Researcher: The target is an NAD(P)(+)--arginine ADP-ribosyltransferase from Rotaria: MQSRAQLIRDLILYRLPTSVHSQSRMLGAFAARSSQVDYGERKIIEDLRLNYQCSSVINFYTTGIFFHRTLNHILRQQQLHDIFCIRHAIIDLINYLRRPLPTEEDSVSLVFYRGQQMTIFELEKMKNNVGEIFNAAPFLSTSMNHQVAPIFAGDGSDNDPCIVSVILKIYLDTGQPMRPYARINNSGEDEVLLSPGTKFVLMSCRKLHDRGRLWLLELKAITEKQQEKLELNYGETFLLLSEARGWPTSVVIVHM

The starting design is a 63-residue minibinder: MRRRFSDDDDDDDDGGPFVREKKNLITKDDVKSLLKLAKDNPEFADFIRDYVKRLISGNLRLR

Here is the predicted structure of the unmutated complex.
């Protein structure tokens, strides 16, 4: 079974190149979601029309709240047509995040932190699925500075009973060929941006305060190879018959 | 106001940024959307249709 996140990755982000048409379509998608009366949103639309280049995409992302909010909203909705319309910006950001793979001696375990609020429903879904594989639908903003996450998460004292404060602690091994990620500023926030479709194993979900609504989720980033290894015994025979042989798939019967 | 770390999560949907792999499978509507993309984008039509063929062959049990 193929996930929607993998379809977005395999088709839209790897196989369909950008073009003059994709840039024009991206502009239309942002414009359609902008407010005519909001000066900041209008300015970003005008800047996109006049000044967009692949080298400037990170500046649009880091300085334009409308830009990154809209981009990540579209990614979260996982509607193929909408993602296709903005793929130009997504591809340029992913390419900005690319780094040469470490050759060897550079293997390091890194820890990234993210603070956010969640609904109780989202928390319960994650809490009940420790050990499962999740992926990040949007670009995921994190920090190497552990002091940043609590500022965004809060301390669990929010008055809304449906909201919890969550600290995400993300472990990543640089010696593995992870999906692109990069440090995007050197301010006191030490921001690291993870690309869409980065996969994680949820290692733990625990409450930090007995009284409060503050939780710690520990996640380990995994590669496509590591995920395949975890799932290998279940689907390997089907994939080998359908992909490696070149048979018409209308003839291949999967079962048993 | 300008906090990227939390503004991404202010949507009203019931999911945050994380999607469980086993619960977000390809549907028949996704295939329909791909075929519409092929129709609307002739320059990619052959490639998308070939991709859909492989997708269907790899997932004979589409939901």
């Amino acid at each position: 079974m193929q996930s929607r996140a993998q379809l977005i990755r395999d088709l839209i982000l790897y196989r369909l190149p950008t073009s003059v048409h994709s840039q024009s379509r991206m502009l239309g998608a942002f414009a359609a979601r902008s407010s005519q009366v909001d000066y900041g949103e209008r300015k970003i639309i005008e800047d996109l029309r006049l000044n967009y280049q692949c080298s400037s995409v990170i500046n649009f992302y880091t300085t334009g709240i409308f830009f990154h909010r809209t981009l990540n909203h579209i990614l979260r909705q996982q509607q193929l047509h909408d993602i296709f319309c903005i793929r130009h910006a997504i591809i340029d950001l992913i390419n900005y995040l690319r780094r040469p793979l470490p050759t060897e001696e550079d293997s390091v375990s890194l820890v990234f932190y993210r603070g956010q609020q969640m609904t109780i429903f989202e928390l319960e879904k994650m809490k009940n699925n420790v050990g499962e594989i999740f992926n990040a639908a949007p670009f995921l903003s994190t920090s190497m500075n552990h002091q940043v996450a609590p500022i965004f998460a809060g301390d669990g004292s929010d008055n809304d009973p449906c909201i919890v404060s969550v600290i995400l602690k993300i472990y990543l091994d640089t010696g593995q060929p992870m999906r692109p990620y990069a440090r995007i500023n050197n301010s006191g926030e030490d921001e690291v941006l993870l690309s869409p479709g980065t996969k994680f194993v949820l290692m733990s979900c625990r409450k930090l305060h007995d009284r409060g609504r503050l939780w710690l989720l520990e996640l380990k980033a995994i590669t496509e190879k590591q995920q395949e290894k975890l799932e290998l015994n279940y689907g390997e025979t089907f994939l080998l018959l359908s992909e490696a042989r070149g048979w018409p798939t209308s003839v291949v019967i999967v079962h048993m | 106001m300008r906090r990227r770390f939390s503004d991404d999560d202010d949507d009203d949907d019931d999911g945050g940024p994380f999607v469980r792999e086993k619960k977000n499978l390809i549907t028949k509507d996704d295939v329909k959307s791909l075929l519409k993309l092929a129709k609307d984008n002739p320059e990619f039509a052959d490639f998308i249709r070939d991709y859909v063929k492989r997708l269907i062959s790899g997932n004979l049990r589409l939901r």

How does it sit?

Modeller: The structures and binding effects here all come from computation rather than measurement. A short binder strand pairs with the target strand carrying I133 and N135, setting binder F18 among target M126, F134, A136, L140, L168, F200 and L219. Two binder helices and their connecting loop cover target L7, L11, L16, L80 and F84. Binder E21, K22 and D30 form salt bridges with target K199, E132 and R4, respectively. This design is our initial reference, and swaps carry forward only when a trial ranks better.

Researcher: What comes of R to I at position 4, D to H at 8 and P to L at 17, in the opening loop?

Modeller: The design ranks worse. Binder I4 gains contact with target E191, and H8 with target G115 and Q116. Binder L17 keeps proline's backbone bond to target A137 but loses target L140. Proline's rigidity may help, though its effect isn't isolated.

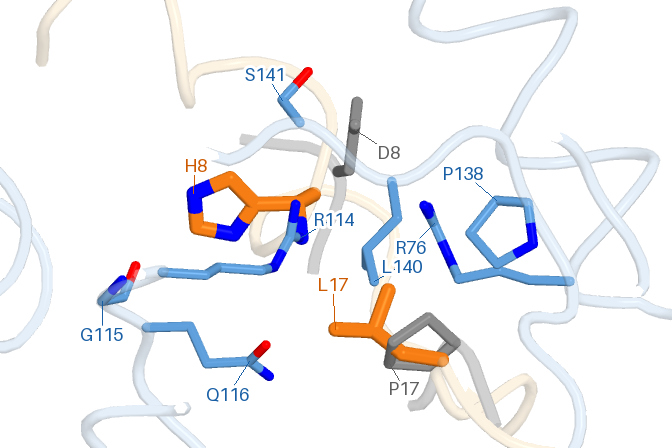
P to L at 17 and D to H at 8, with old side chains gray, new ones orange and target residues, including Q116, P138 and L140, blue. Here and below, any dashes link polar atoms that lie close in one sampled model; the text counts only contacts that most of the models share.

Researcher: And K to R at position 22, with D to Q at 30?

Modeller: Predicted binding is far weaker. No reliable placement emerges, so the new contacts are unknown. Glutamine in the first helix cannot reproduce aspartate's salt bridge to target R4, but either swap could be responsible.

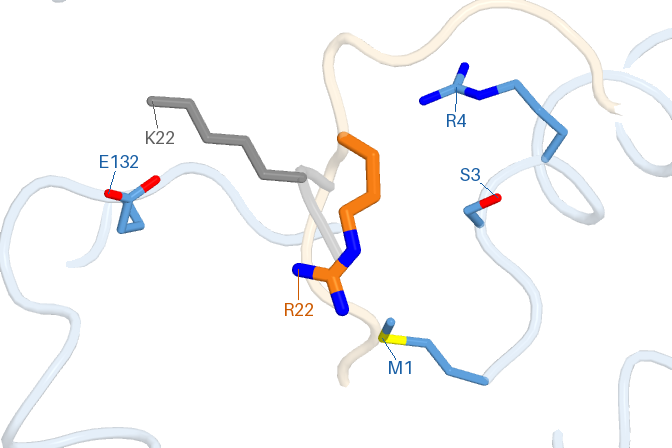
K to R at 22, with target S3, R4 and E132.

Researcher: What about F to Y at position 5, F to I at 18 and I to L at 26?

Modeller: This ranks far worse, and the binder's position is again uncertain. Shorter, branched isoleucine may fill the hydrophobic pocket around binder F18 poorly, though there are no dependable contacts to check that against.

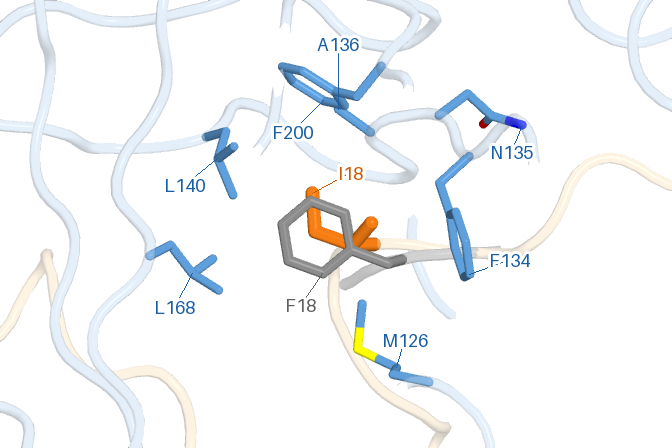
F to I at 18, with target M126, F134, L140 and F200.

Researcher: How do R to L at position 20, in the strand, and K to T at 23 fare?

Modeller: Predicted binding is stronger, and both swaps enter the reference. Binder L20 gives up arginine's hydrogen bond to target N129, but still lies against N129, E132 and F134 and adds K125. Leucine plausibly suits the aromatic ring and the carbon portions of those polar side chains. Binder T23 grazes target K125, where lysine had no lasting contact. The credit cannot be divided between them.

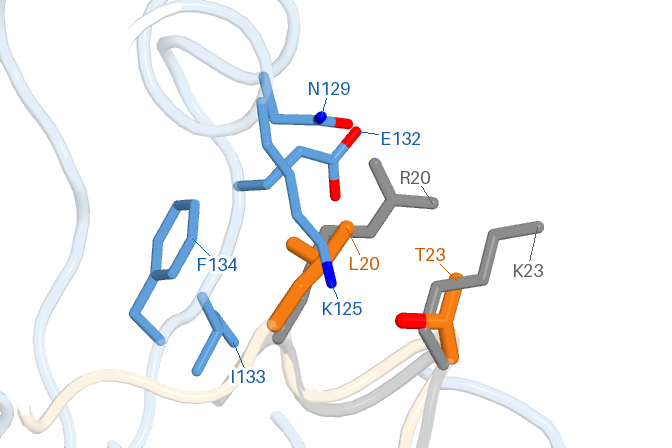
R to L at 20 and K to T at 23, with target K125, N129, E132 and F134.

Researcher: Suppose we take M to F at position 1, N to K at 41 and L to K at 60?

Modeller: That ranks worse. Between the helices, binder N41 hydrogen-bonds to target R25 and rests against F84. Lysine loses both and brings a positive charge near R25, suggesting repulsion. Binder positions 1 and 60 make no lasting contact before or after.

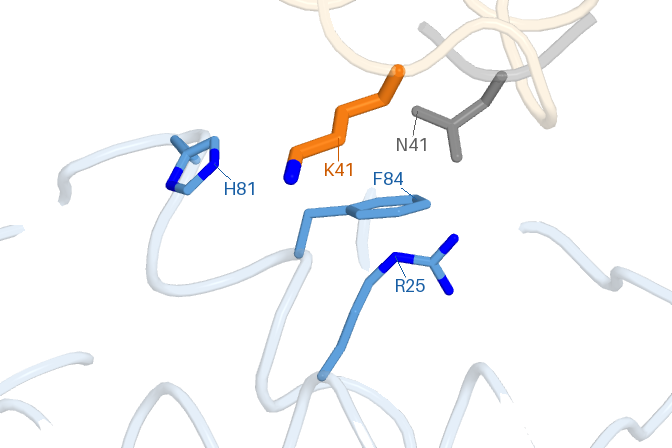
N to K at 41, with target R25, H81 and F84.

Researcher: And R to P at position 3, F to Q at 18 and L to F at 25?

Modeller: Predicted binding is much weaker. Binder Q18 lies outside the pocket, and the strand slips so that binder V19 pairs with target A137 in place of binder P17. A polar amide probably cannot replace the buried ring. Binder P3 is away from the target, while F25 meets target M1.

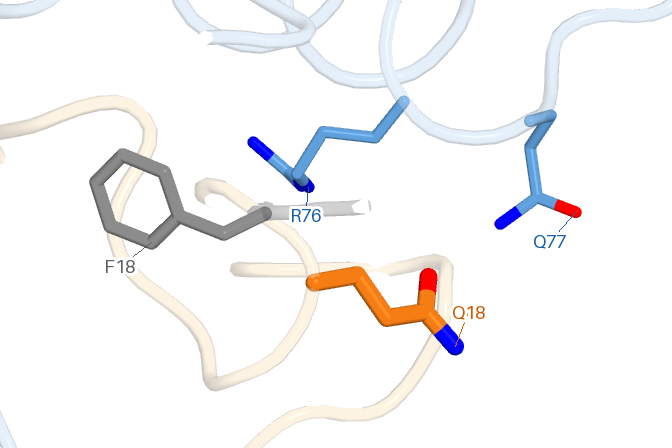
F to Q at 18, with the old binder overlaid on the new pose beside target R76 and Q77.

Researcher: What happens with F to Y at position 44 and I to Y at 56?

Modeller: The ranking is about the same. Binder Y44, between the helices, keeps the ring's contacts with target L16, P17 and F84 and adds hydrogen bonds to target S19, R87 and the P17 backbone. These may merely replace bonds to water. Binder position 56 stays off the interface.

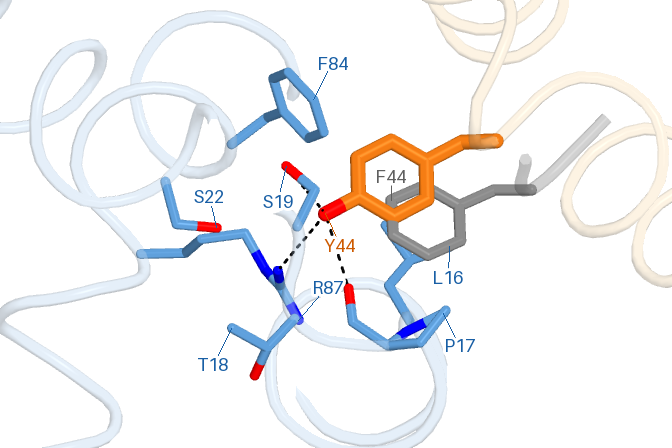
F to Y at 44, with target L16, P17, S19, F84 and R87.

Researcher: How about M to I at position 1, D to L at 13 and I to L at 26?

Modeller: Predicted binding is essentially unchanged. Binder I26, in the loop before the first helix, touches target S3, R4 and L7; leucine retains only R4, suggesting some tolerance there. Binder L13 just brushes the target, and position 1 remains free.

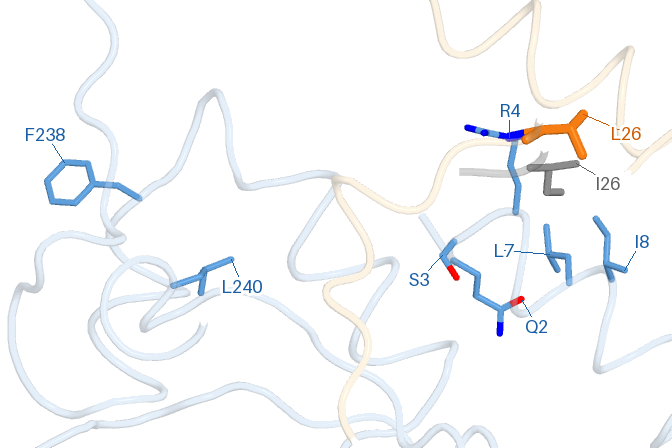
I to L at 26, with target S3, R4 and L7.

Researcher: And D to E at position 7 with F to R at 18?

Modeller: The pair ranks far worse. Binder R18 is out of the pocket, skimming target R76 and E122, and the strand slips again. The cost of burying a charge among hydrophobic residues is a likely cause. Binder position 7 loses only a faint contact with target H68.

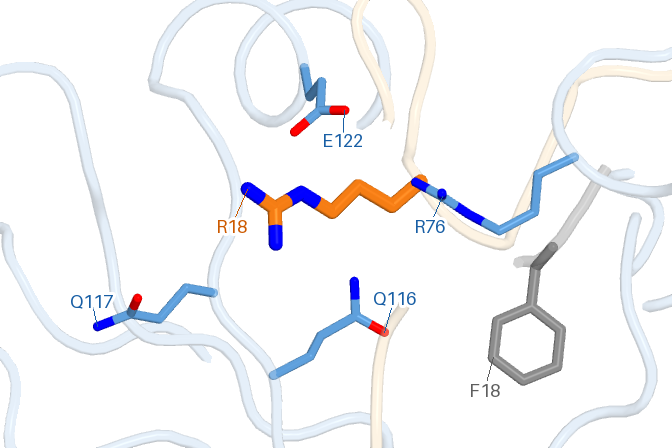
F to R at 18, with the old binder overlaid on the new pose near target R76 and E122.

Researcher: What do T to I at position 27 and S to A at 33 do?

Modeller: They leave the ranking about level. Binder position 27 still grazes target R4, and A33, in the first helix, meets target L80 as serine does. The hydroxyls appear dispensable.

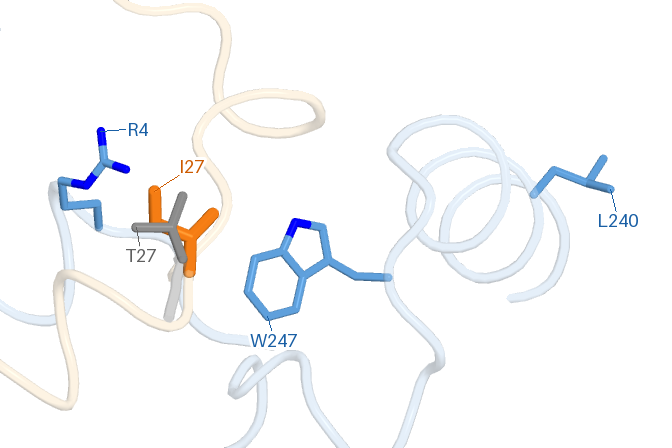
T to I at 27, with target R4, L240 and W247.

Researcher: Consider D to S at position 7, I to V at 26 and F to I at 47.

Modeller: Predicted binding stays much the same. Binder V26 keeps target L7 and trades S3 and R4 for Q2, including a backbone bond. In the second helix, I47 keeps target R15 but loses L11 and L16, while binder S7 sits free. New contacts along the binder strand may offset the losses.

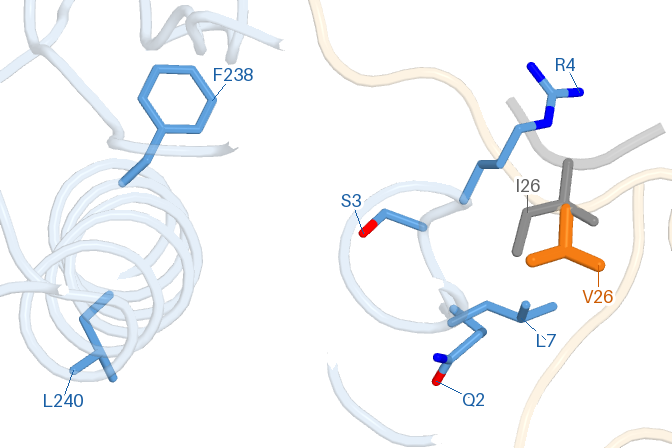
I to V at 26, with target Q2, S3, R4 and L7.

Researcher: What about D to Y at position 30, F to Y at 44 and N to Y at 59?

Modeller: This trial ranks far worse. Binder Y30 loses the salt bridge to target R4 and contact with L80, lying against R4 and L7. Binder Y44 again adds hydrogen bonds, and Y59 brushes target A244 and W247. Since Y44 is tolerated in another trial, suspicion falls on Y30, but the contacts don't explain so large a drop.

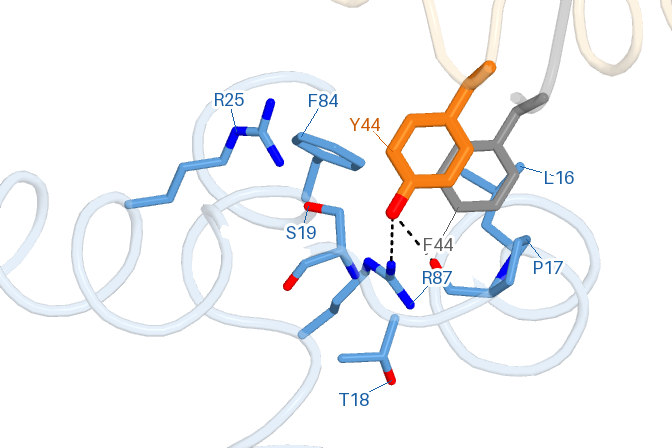
F to Y at 44, with target L16, P17, S19, F84 and R87.

Researcher: And D to N at position 7 with F to H at 18?

Modeller: Much weaker binding is predicted. Binder H18 leaves the pocket for glancing contacts with target R76 and A137, and the strand slips. Although aromatic, histidine is probably too small and polar here. Binder N7 loses the light touch on target H68.

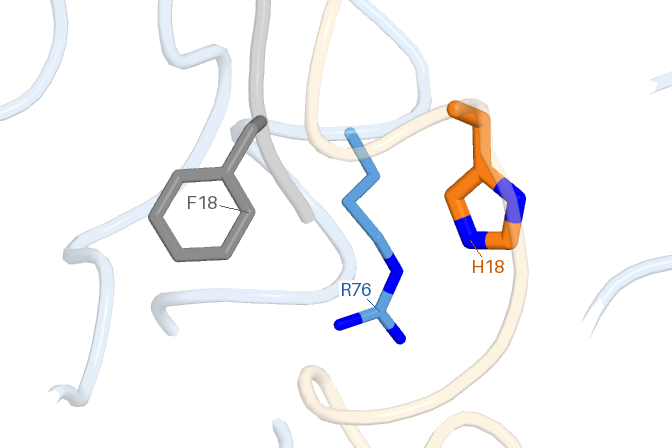
F to H at 18, with the old binder overlaid on the new pose beside target R76.

Researcher: How do I to Y at position 26, K to R at 28 and V to A at 31 compare?

Modeller: They rank worse than the reference. Binder Y26 retains only target R4, and binder Y51 loses target L7. Leucine at 26 sheds the same contacts harmlessly, so tyrosine's bulk may matter. Binder positions 28 and 31 stay off the target, though they could affect the first helix's fold.

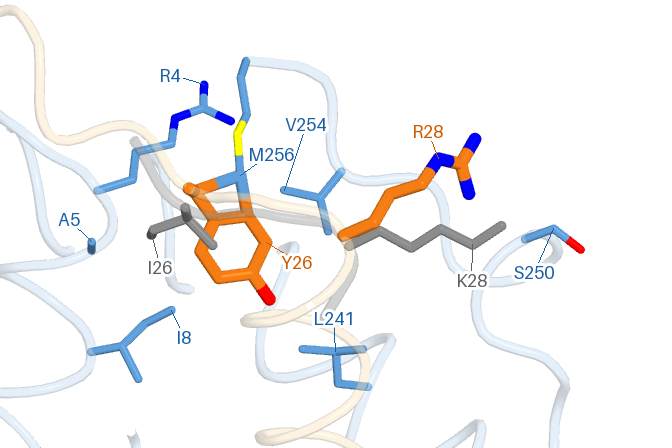
I to Y at 26 and K to R at 28, with target R4, A5 and I8.

Researcher: What of D to N at position 7, L to N at 55 and I to V at 56?

Modeller: There is no real change in rank. Binder position 55, in the second helix, only skims the start of the target chain with either residue, and N7 and V56 make no lasting contact. Tolerance of N7 here points to H18 as the problem when those two are paired.

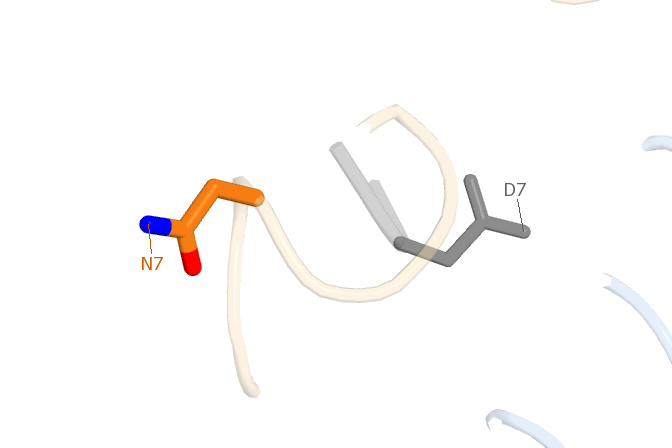
D to N at 7, with the old binder overlaid on the new pose and no target residue near enough to draw.

Researcher: And E to Q at position 21, L to V at 34 and L to M at 37?

Modeller: Predicted binding is far weaker. Binder Q21 loses the salt bridge to target K199, and its backbone pairing moves from target I133 to N135. In the first helix, V34 exchanges target L7 and L80 for I8 and F238, while M37 adds target I12 and L80 to F84. The rearrangement is too broad to pin on one swap.

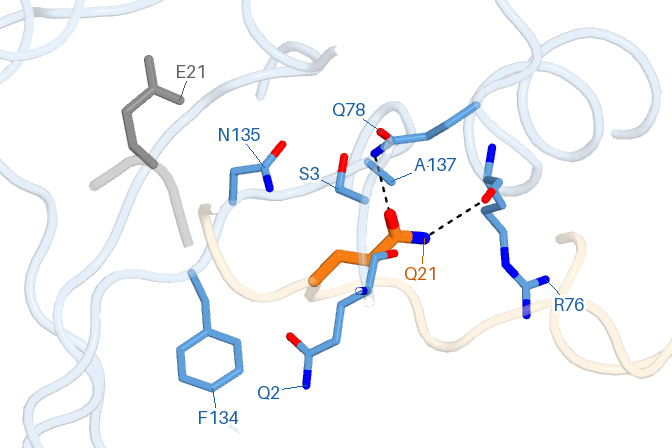
E to Q at 21, with the old binder overlaid on the new pose near target R76, Q78, N135 and A137.

Researcher: What about E to L at position 21, D to F at 30 and F to H at 44?

Modeller: This ranks better and becomes the reference. Binder L21 keeps the backbone bond to target I133 and lies along I133, F134 and N135. Binder F30 covers target R4, L7 and I8. Both original salt bridges go, so hydrophobic packing may more than repay them. Binder H44 keeps target L16 and F84 but loses P17, and binder E43 gains a salt bridge to target R25. Phenylalanine may suit position 30 better than tyrosine because it has no hydroxyl to accommodate, but the accompanying swaps differ.

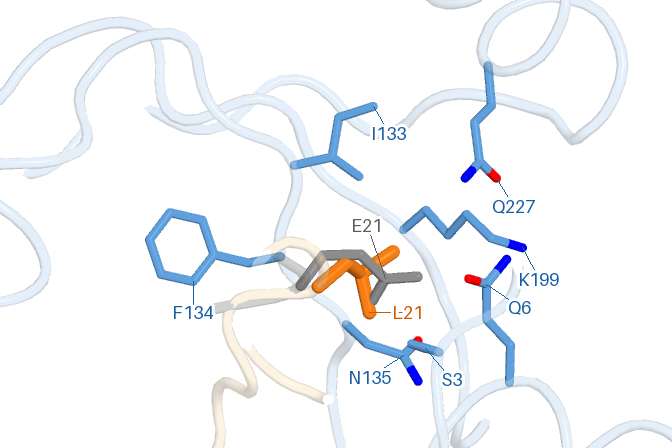
E to L at 21, with target I133, F134, N135 and K199.

Researcher: And R to S at position 2, F to L at 18 and I to V at 26?

Modeller: Weaker binding is predicted. Binder L18 holds none of phenylalanine's pocket contacts, suggesting that hydrophobicity alone is insufficient. Binder V26 keeps only target L7, though valine is tolerated in an earlier trial, and position 2 stays unengaged.

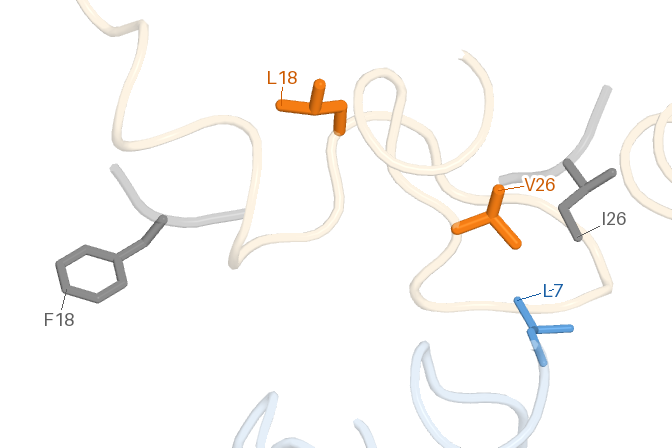
F to L at 18 and I to V at 26, with the old binder overlaid on the new pose and target L7.

Researcher: Which design is best overall?

Modeller: The one combining R to L at 20, E to L at 21, K to T at 23, D to F at 30 and F to H at 44. It ranks far better than the start, with a confidently predicted interface: MRRRFSDDDDDDDDGGPFVLLKTNLITKDFVKSLLKLAKDNPEHADFIRDYVKRLISGNLRLR

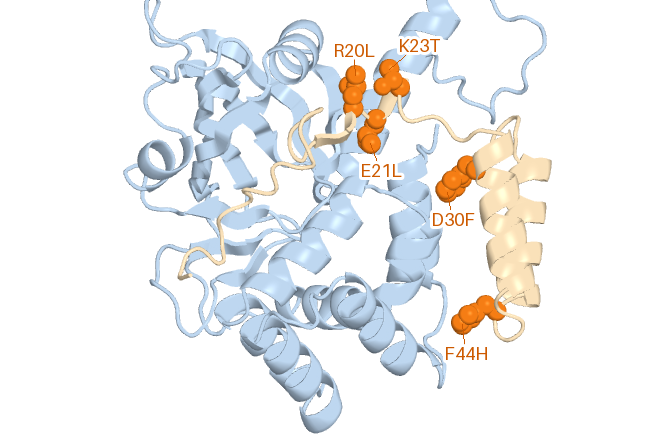
The whole final complex, with the target pale blue, the binder pale orange and side chains that differ from the start as orange spheres.

Researcher: So what does this target want from a binder?

Modeller: The predictions favor phenylalanine at binder position 18, in the pocket formed by target M126, F134, L140, L168, F200 and L219. Every trial replacing it ranks worse, although each includes other swaps. Around it, they favor backbone pairing of binder positions 17, 19 and 21 with target A137, N135 and I133.

They also favor leucines at binder positions 20 and 21, and phenylalanine at 30 against target R4, L7 and I8, with the caution that these gains come in combinations. In the best design, binder L34 and L37 cover the patch around target L80 and F84, position 44 supplies a ring against target L16 and F84, and binder N41 and E43 give target R25 polar and acidic partners. Binder position 26 accepts a medium-sized aliphatic side chain.

The things to avoid appear to be polar, charged or smaller residues at binder position 18, positive charge at 41, a bulky ring at 26, and combinations that slide the strand out of register. Extra hydrogen bonds alone do not ensure stronger predicted binding.